The binder covers a surface of a bacterial growth inhibitor where several strands and loops meet the edge of a helix. Leucine, proline and aromatic side chains lie there beside polar residues and exposed backbone groups. Every structure described here, and every conclusion about binding, comes from computation rather than measurement.

Target sequence: MTSITIYDAGDLVLVAFPHTVGTVATYRPALVIVDNGDSDVLLARVTTQIHQSPYDILISDWRGAGLLAPSVLRLHKLATLEKSLVRRRLGSLQRIDRSSVSEAFGRMLGNW

Starting nanobody (VHH), numbered sequentially along the chain: EVQLVESGGGLVQAGGSLRLSCVASGITIGTDTMAWYRQPPGNERDWVATIYGSQTYYADSVKGRFTVSRDNAKNTLYLQMNSLEPEDTATYYCWDYKTYIWGQGTLVTVSS

Predicted starting complex, target first:
Amino acid sequence: MTSITIYDAGDLVLVAFPHTVGTVATYRPALVIVDNGDSDVLLARVTTQIHQSPYDILISDWRGAGLLAPSVLRLHKLATLEKSLVRRRLGSLQRIDRSSVSEAFGRMLGNW
Amino acid sequence: EVQLVESGGGLVQAGGSLRLSCVASGITIGTDTMAWYRQPPGNERDWVATIYGSQTYYADSVKGRFTVSRDNAKNTLYLQMNSLEPEDTATYYCWDYKTYIWGQGTLVTVSS
């Protein structure tokens, strides 16, 4: 039978985007925010473009997280995607970067 | 078929310069993120430089000496390497962020 992979909050995953202009699949890393055990997963965007908005986090230990280049977490860029789009797990955020994410989400929710 | 083919490696004296080329086929390199990596003998492949649009980023060890650029008309990514040191000896790889495709590598040997 098919099995559903369960990801942990803080995991970095590689997401496939099979429909693009042309026939070539493209991929992007993303940060797992929550996996509730069903066929979808809540993700935050990861990019190599430097951004400095209030909810952008420059990843301090991108190598330890399994990323290939210096990267930024865009915590206000959230999406729920089907797990079938996740190609593989790249690694997990290290403690210092997890603390930054937790602090940033606290600030974001403080405006509610 | 998407391919990245590096060239321009060779033997160079310390203090010298080389320009590496990475010709893409099967994709248009456009303005999306591309990067250079290097693998010194007996070591892991590690990040050297990234270009996204007009933005460029460099590892501390090469900052000020290496320049990444691209020529969209020739569908080619470049790495200009100046003030080369023996520790720059490595196989250099071109990498495309969107397709996760690597080139085959080109060997640079810097002699003292």
């Amino acid at each position: 039978m098919t099995s559903i992979t369960i990801y942990d909050a803080g995991d970095l995953v590689l997401v496939a985007f099979p429909h693009t202009v042309g026939t070539v699949a493209t991929y992007r890393p993303a940060l797992v925010i929550v996996d509730n055990g069903d066929s979808d997963v809540l993700l935050a965007r990861v990019t190599t473009q430097i951004h400095q908005s209030p909810y952008d986090i420059l990843i301090s230990d991108w190598r330890g997280a399994g990323l290939l280049a210096p990267s930024v977490l865009r915590l206000h860029k959230l999406a729920t995607l089907e797990k079938s789009l996740v190609r593989r797990r790249l690694g997990s955020l290290q403690r210092i970067d997890r603390s930054s994410v937790s602090e940033a989400f606290g600030r974001m929710l403080g405006n509610w | 078929e998407v391919q990245l083919v590096e060239s321009g490696g060779g033997l160079v004296q310390a203090g010298g310069s080389l320009r590496l080329s990475c010709v893409a086929s099967g994709i248009t390199i456009g303005t999306d993120t591309m990067a250079w990596y290097r693998q010194p003998p007996g070591n892991e492949r590690d990040w050297v430089a990234t270009i996204y649009g007009s933005q460029t980023y460099y590892a501390d060890s090469v900052k000020g000496r290496f320049t990444v650029s691209r020529d969209n008309a020739k569908n080619t990514l470049y790495l200009q390497m100046n003030s080369l040191e023996p520790e720059d000896t490595a196989t250099y790889y071109c990498w495309d962020y969107k397709t996760y495709i690597w080139g085959q590598g080109t060997l640079v040997t810097v002699s003292s």

At the outset, the binder's CDR3 loop lies against target Leu14, Thr26, Tyr27, Pro29, Thr48 and Leu68, while CDR1 and CDR2 meet the target loop from Thr48 to Ile50. The binder's framework reaches target Val24, Trp62, Arg63, Leu68 and Pro70. All substitutions are in the binder, and each trial is made on the running best and compared with it.

Trial 1 makes Thr99Val/Tyr100Ile in CDR3. Thr99 only grazes target Val24, Ala25 and Tyr27, whereas Tyr100 rests against target Leu14, Tyr27 and Leu68. Computed binding goes down sharply. The variant cannot be placed reliably on the target, and this trial does not separate the two substitutions.

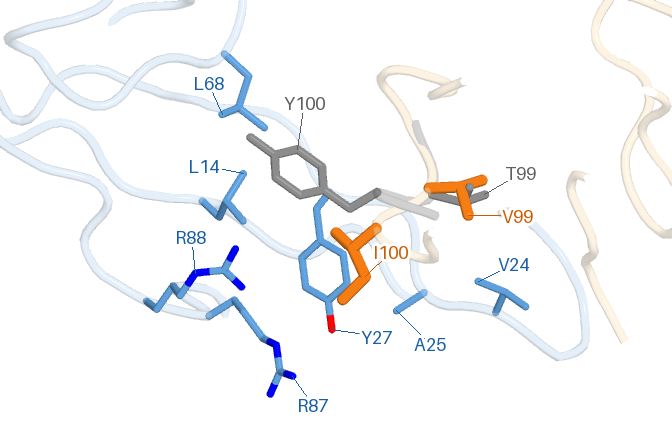
Thr99Val/Tyr100Ile near target Leu14, Val24, Tyr27 and Leu68, with old side chains gray, new ones orange and target residues blue. In every panel, a dashed line is a polar contact in that particular model; some don't hold up in repeat predictions, and the text doesn't count them.

Trial 2 combines Gln55Asn/Lys98Trp. Gln55, in CDR2, brushes target Gln49 and Ile50; Lys98, in CDR3, leans on target Thr26 and forms a backbone-to-backbone hydrogen bond with target Tyr27. Computed binding is about the same, and the pair is not kept. Asn55 has no steady contact, while Trp98 retains the lysine's interactions and adds target Arg28. A bond made through the backbone probably leaves this side chain free to vary.

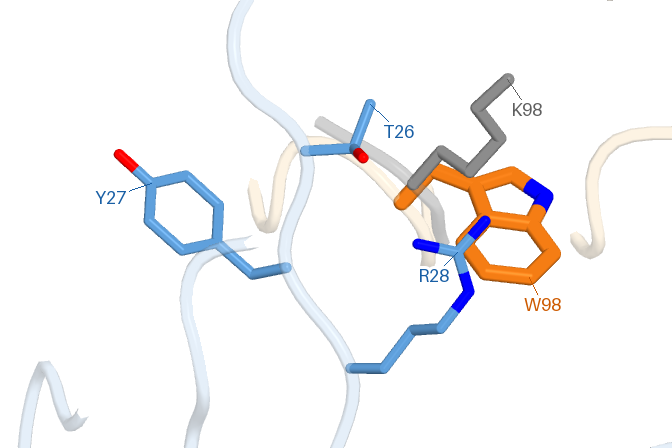
Lys98Trp beside target Thr26, Tyr27 and Arg28.

Trial 3, Tyr100Trp, enlarges the ring lying on target Leu14, Tyr27 and Leu68. The variant is a better predicted binder and becomes the running best. Trp100 keeps those contacts and also reaches target Pro29, suggesting that the broader indole covers this hydrophobic patch more fully.

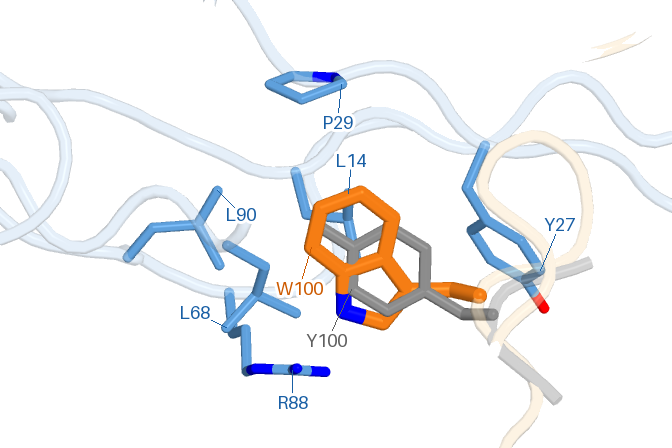
Tyr100Trp among target Leu14, Tyr27, Pro29 and Leu68.

Trial 4 introduces Thr99Ile, where the threonine skims target Val24, Ala25 and Tyr27. Computed binding goes down steeply. Ile99 sits more firmly against Val24, so the contacts do not explain the loss; threonine's small size or hydroxyl may help CDR3 hold its shape.

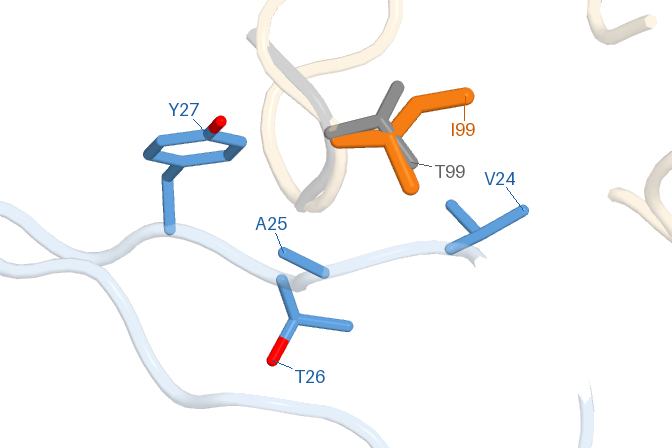
Thr99Ile beside target Val24, Ala25, Thr26 and Tyr27.

Trial 5, Tyr97Gly, changes a CDR3 residue that lies on target Pro29 and Thr48 and hydrogen-bonds to the backbone of target Val46. The result is a far poorer predicted binder. Gly97 makes only glancing contact with target Tyr27. Removing the side chain probably leaves a gap and makes the loop more flexible.

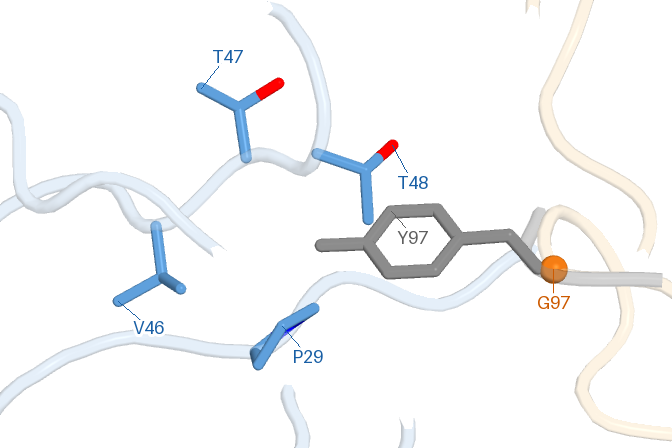
Tyr97Gly near target Pro29, Val46 and Thr48.

Trial 6 makes Lys98Arg at the residue that meets target Thr26 and the backbone of target Tyr27. Computed binding holds steady, and the lysine stays. Arg98 preserves both interactions, again suggesting that the backbone matters more here than the side chain.

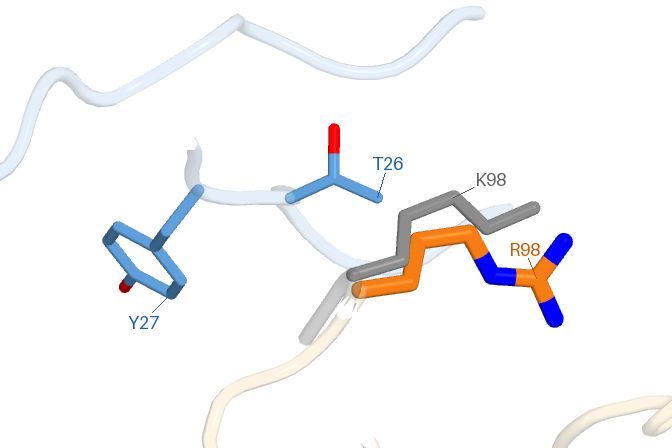
Lys98Arg beside target Thr26 and Tyr27.

Trial 7, Tyr57Gln, replaces a CDR2 ring that rests on target Ile50. Computed binding goes up, and Gln57 joins Trp100 in the running best. The glutamine lightly touches target Thr48, Ile50 and Pro70, while binder Trp47 gains contact with target Ala69. A slimmer side chain may let the neighboring framework settle differently, although Gln57's own contacts do not account for the gain.

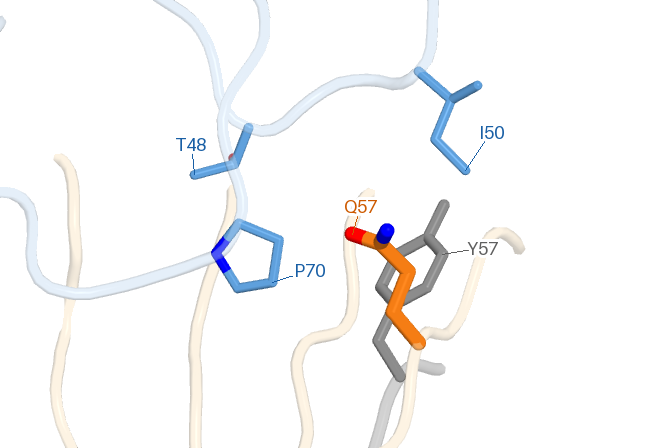
Tyr57Gln near target Thr48, Ile50 and Pro70.

Trial 8 pairs Gln55Leu/Trp100Ile. Gln55 sits at the fringe of target Gln49 and Ile50, and Trp100 covers target Leu14, Tyr27, Pro29 and Leu68. This is a much poorer predicted binder, with no dependable bound arrangement. Ile100, shared with trial 1, is the likely cause, though Leu55 may contribute.

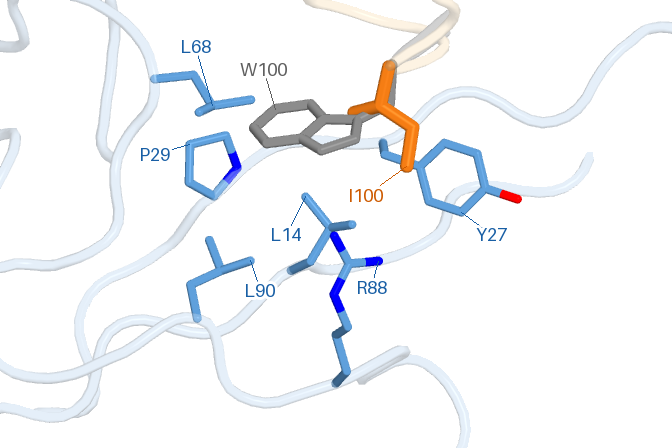
Trp100Ile among target Leu14, Tyr27, Pro29 and Leu68.

Trial 9 makes Tyr52Thr/Gln55Arg in CDR2. Tyr52 lies against target Gln49 and hydrogen-bonds to it, while Gln55 just reaches target Gln49 and Ile50. Computed binding goes up, and both substitutions are carried forward. Thr52 only grazes target Thr48 and Gln49, but Arg55 hydrogen-bonds to the Thr48 backbone and lies along Ile50. Binder Thr50 and Gln57 now meet target Pro70, while binder Trp47 leaves target Ala69 and binder Trp102 leaves target Leu68. Arginine's reach and the room freed at position 52 could both help; neither can be credited alone.

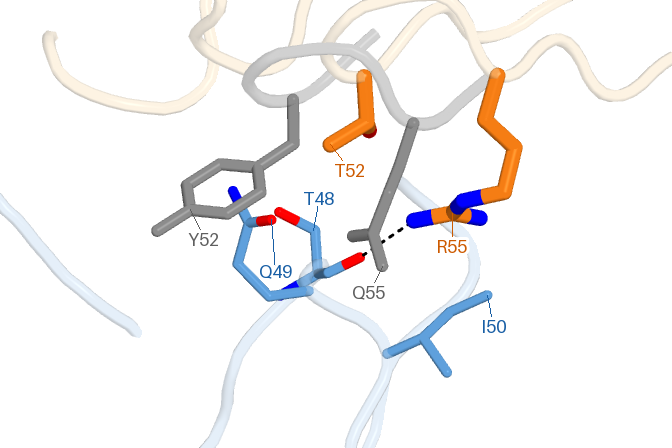
Tyr52Thr/Gln55Arg beside target Thr48, Gln49 and Ile50.

Trial 10 makes Trp100Ile alone, with the tryptophan now spanning target Leu14, Pro29, Leu68 and Leu90. Computed binding goes down by a wide margin. Ile100 meets just target Leu14 and Tyr27; elsewhere, binder Thr52 gains target Gln49 and binder Thr50 loses target Pro70. Hydrophobicity alone appears insufficient, since a short, branched chain cannot cover what the flat ring does.

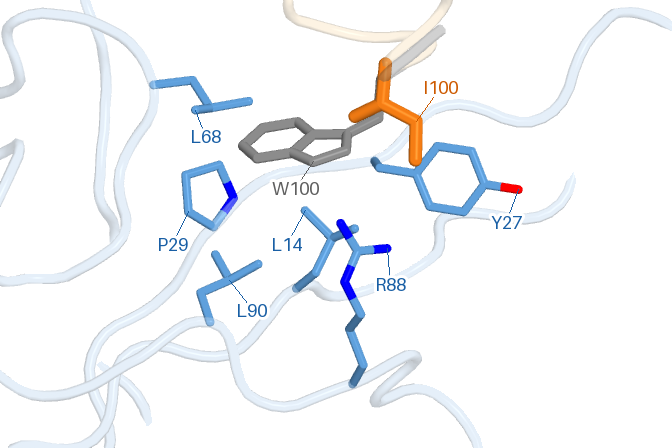
Trp100Ile near target Leu14, Tyr27, Pro29, Leu68 and Leu90.

Trial 11, Tyr97Ile, puts an aliphatic chain in place of the ring on target Pro29 and Thr48. The variant is a far poorer predicted binder. Its placement is too uncertain to assign contacts, but branching close to the backbone may fit this site badly.

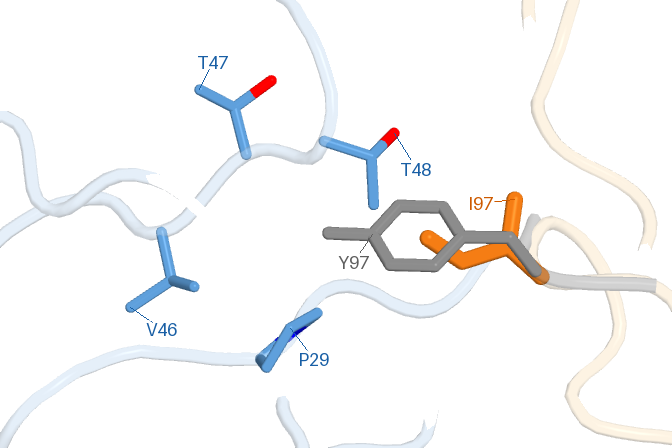
Tyr97Ile near target Pro29, Val46 and Thr48.

Trial 12 makes Tyr97Leu at the same contact with target Pro29 and Thr48. Computed binding goes down greatly. Leu97 holds Pro29 but not Thr48. Binder Arg55 also loses its hydrogen bond to Thr48, and binder Thr50 parts from target Pro70, although binder Thr52 gains target Gln49. Leucine seems too short to bridge the surfaces that tyrosine joins.

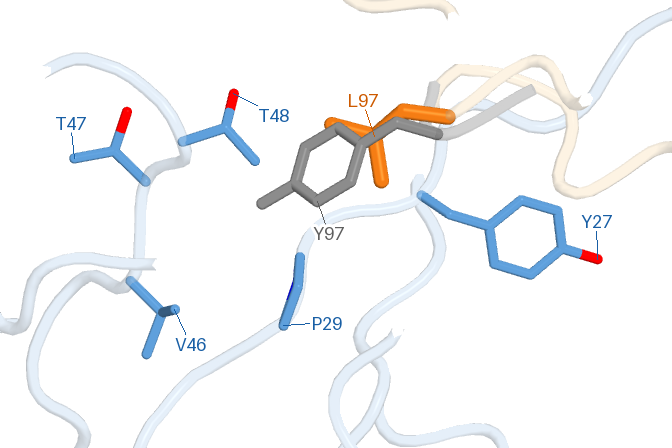
Tyr97Leu among target Tyr27, Pro29, Val46 and Thr48.

Trial 13 combines Tyr97Gly/Thr99Glu, changing the ring on target Pro29 and Thr48 and the threonine near target Val24, Ala25 and Tyr27. A much poorer predicted binder results, and no reliable complex emerges. Gly97 was already damaging in trial 5, so the effect of the added negative charge cannot be judged.

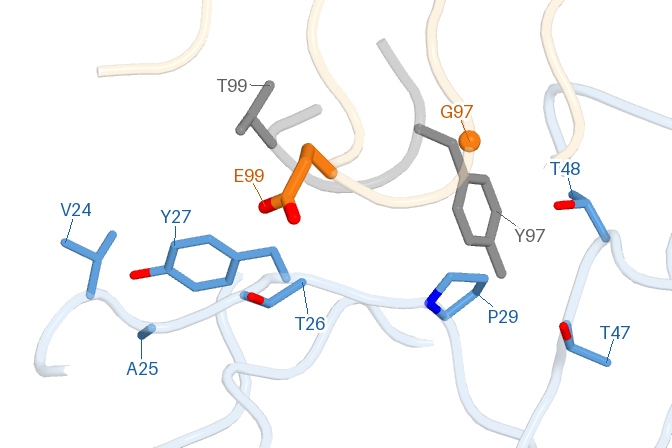
Tyr97Gly/Thr99Glu near target Val24, Tyr27, Pro29 and Thr48.

Trial 14, Tyr97Arg/Thr99Ser, starts from those same contacts. Computed binding goes down sharply. Yet Arg97 rests on target Pro29 and Thr48 and hydrogen-bonds to the target Val46 backbone, and Ser99 keeps the threonine's faint contacts. The losses lie elsewhere, between binder Thr50 and target Pro70 and between binder Lys98 and target Thr26. A flexible arginine may brace the interface less well than a rigid ring, but the serine could share responsibility.

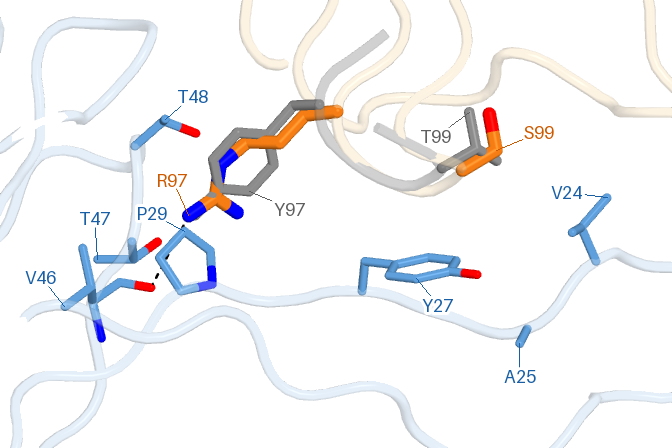
Tyr97Arg/Thr99Ser near target Val24, Pro29, Val46 and Thr48.

Trial 15, Trp100Phe, places a different aromatic ring where tryptophan covers target Leu14, Pro29, Leu68 and Leu90. Computed binding goes down, though less than with isoleucine. Phe100 retains Leu14 and Leu68 but misses Pro29 and Leu90, consistent with a patch that rewards ring area.

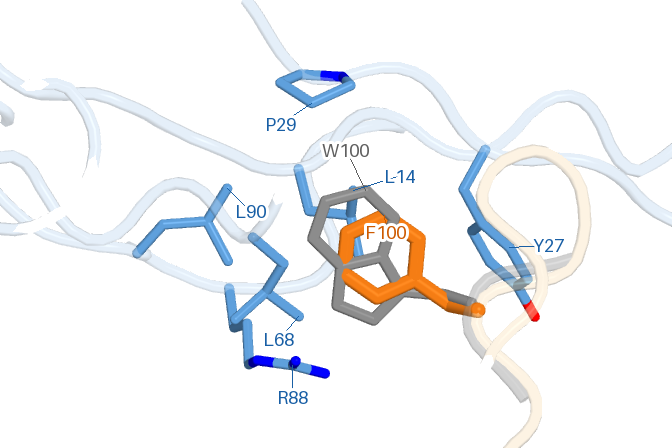
Trp100Phe among target Leu14, Pro29, Leu68 and Leu90.

Trial 16 makes Gly26Ile in CDR1, where the glycine scarcely meets target Val24. Computed binding is essentially unchanged, and the glycine is retained. Ile26 makes the same marginal contact, so its added bulk probably lies outside the interface.

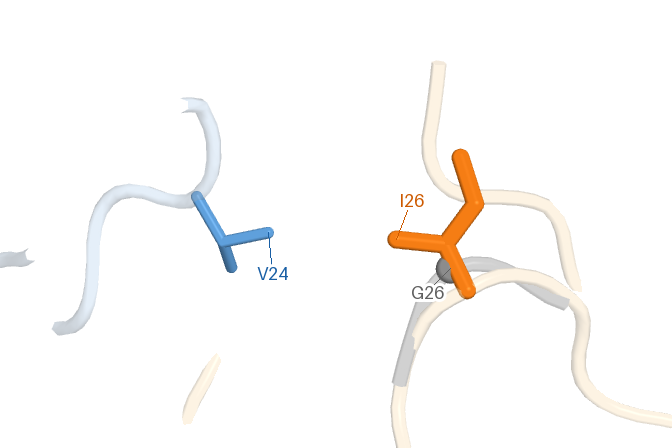
Gly26Ile beside target Val24.

Trial 17, Gln57Tyr, restores the original residue where glutamine now rests on target Pro70. Computed binding stays about level, and Gln57 remains. Tyr57 also meets Pro70, while binder Arg55 loses its hydrogen bond to target Thr48 and binder Lys98 its contact with target Thr26. Glutamine's advantage in trial 7 may therefore depend on the residues at binder positions 52 and 55.

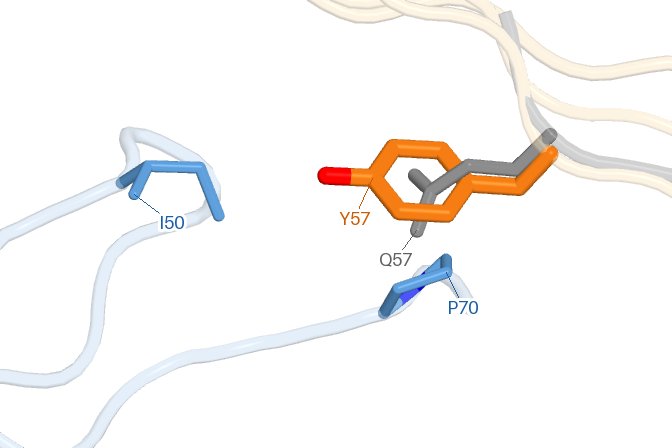
Gln57Tyr near target Ile50 and Pro70.

The overall best is the design from trial 9, which carries Tyr52Thr/Gln55Arg/Tyr57Gln/Tyr100Trp. It is a far better predicted binder than the starting nanobody, and its interface is modelled with confidence.

Final sequence: EVQLVESGGGLVQAGGSLRLSCVASGITIGTDTMAWYRQPPGNERDWVATITGSRTQYADSVKGRFTVSRDNAKNTLYLQMNSLEPEDTATYYCWDYKTWIWGQGTLVTVSS

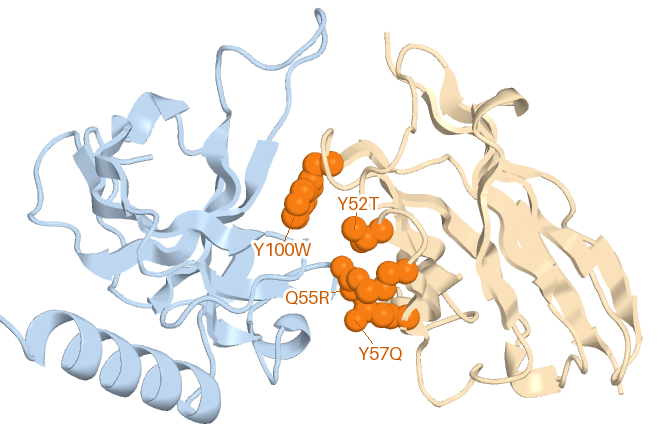
The whole final complex, with the target pale blue, the binder pale orange and side chains that differ from the start as orange spheres.

Against this target, the predictions favor aromatic anchors in CDR3: tryptophan at binder position 100, spread over target Leu14, Pro29, Leu68 and Leu90, and tyrosine at 97, bridging target Pro29 and Thr48. They favor keeping threonine at 99 despite its light contacts, whereas position 98, which bonds through its backbone, accepts lysine, arginine or tryptophan. In CDR2 they favor Thr52 together with Arg55, whose long side chain reaches target Thr48 and Ile50; with that pair present, glutamine and tyrosine serve about equally at 57.

Other contacts appear in both the starting and final designs but are untested: binder Val2 with target Val24, Thr33 with target Thr48, Tyr37 and Trp95 with target Leu68, Trp47 with target Trp62 and Pro70, and the salt bridge from Asp46 to target Arg63. The predictions disfavor glycine, isoleucine or leucine at 97, the pairing of Arg97 with Ser99, isoleucine at 99, and a smaller ring or, above all, isoleucine at 100.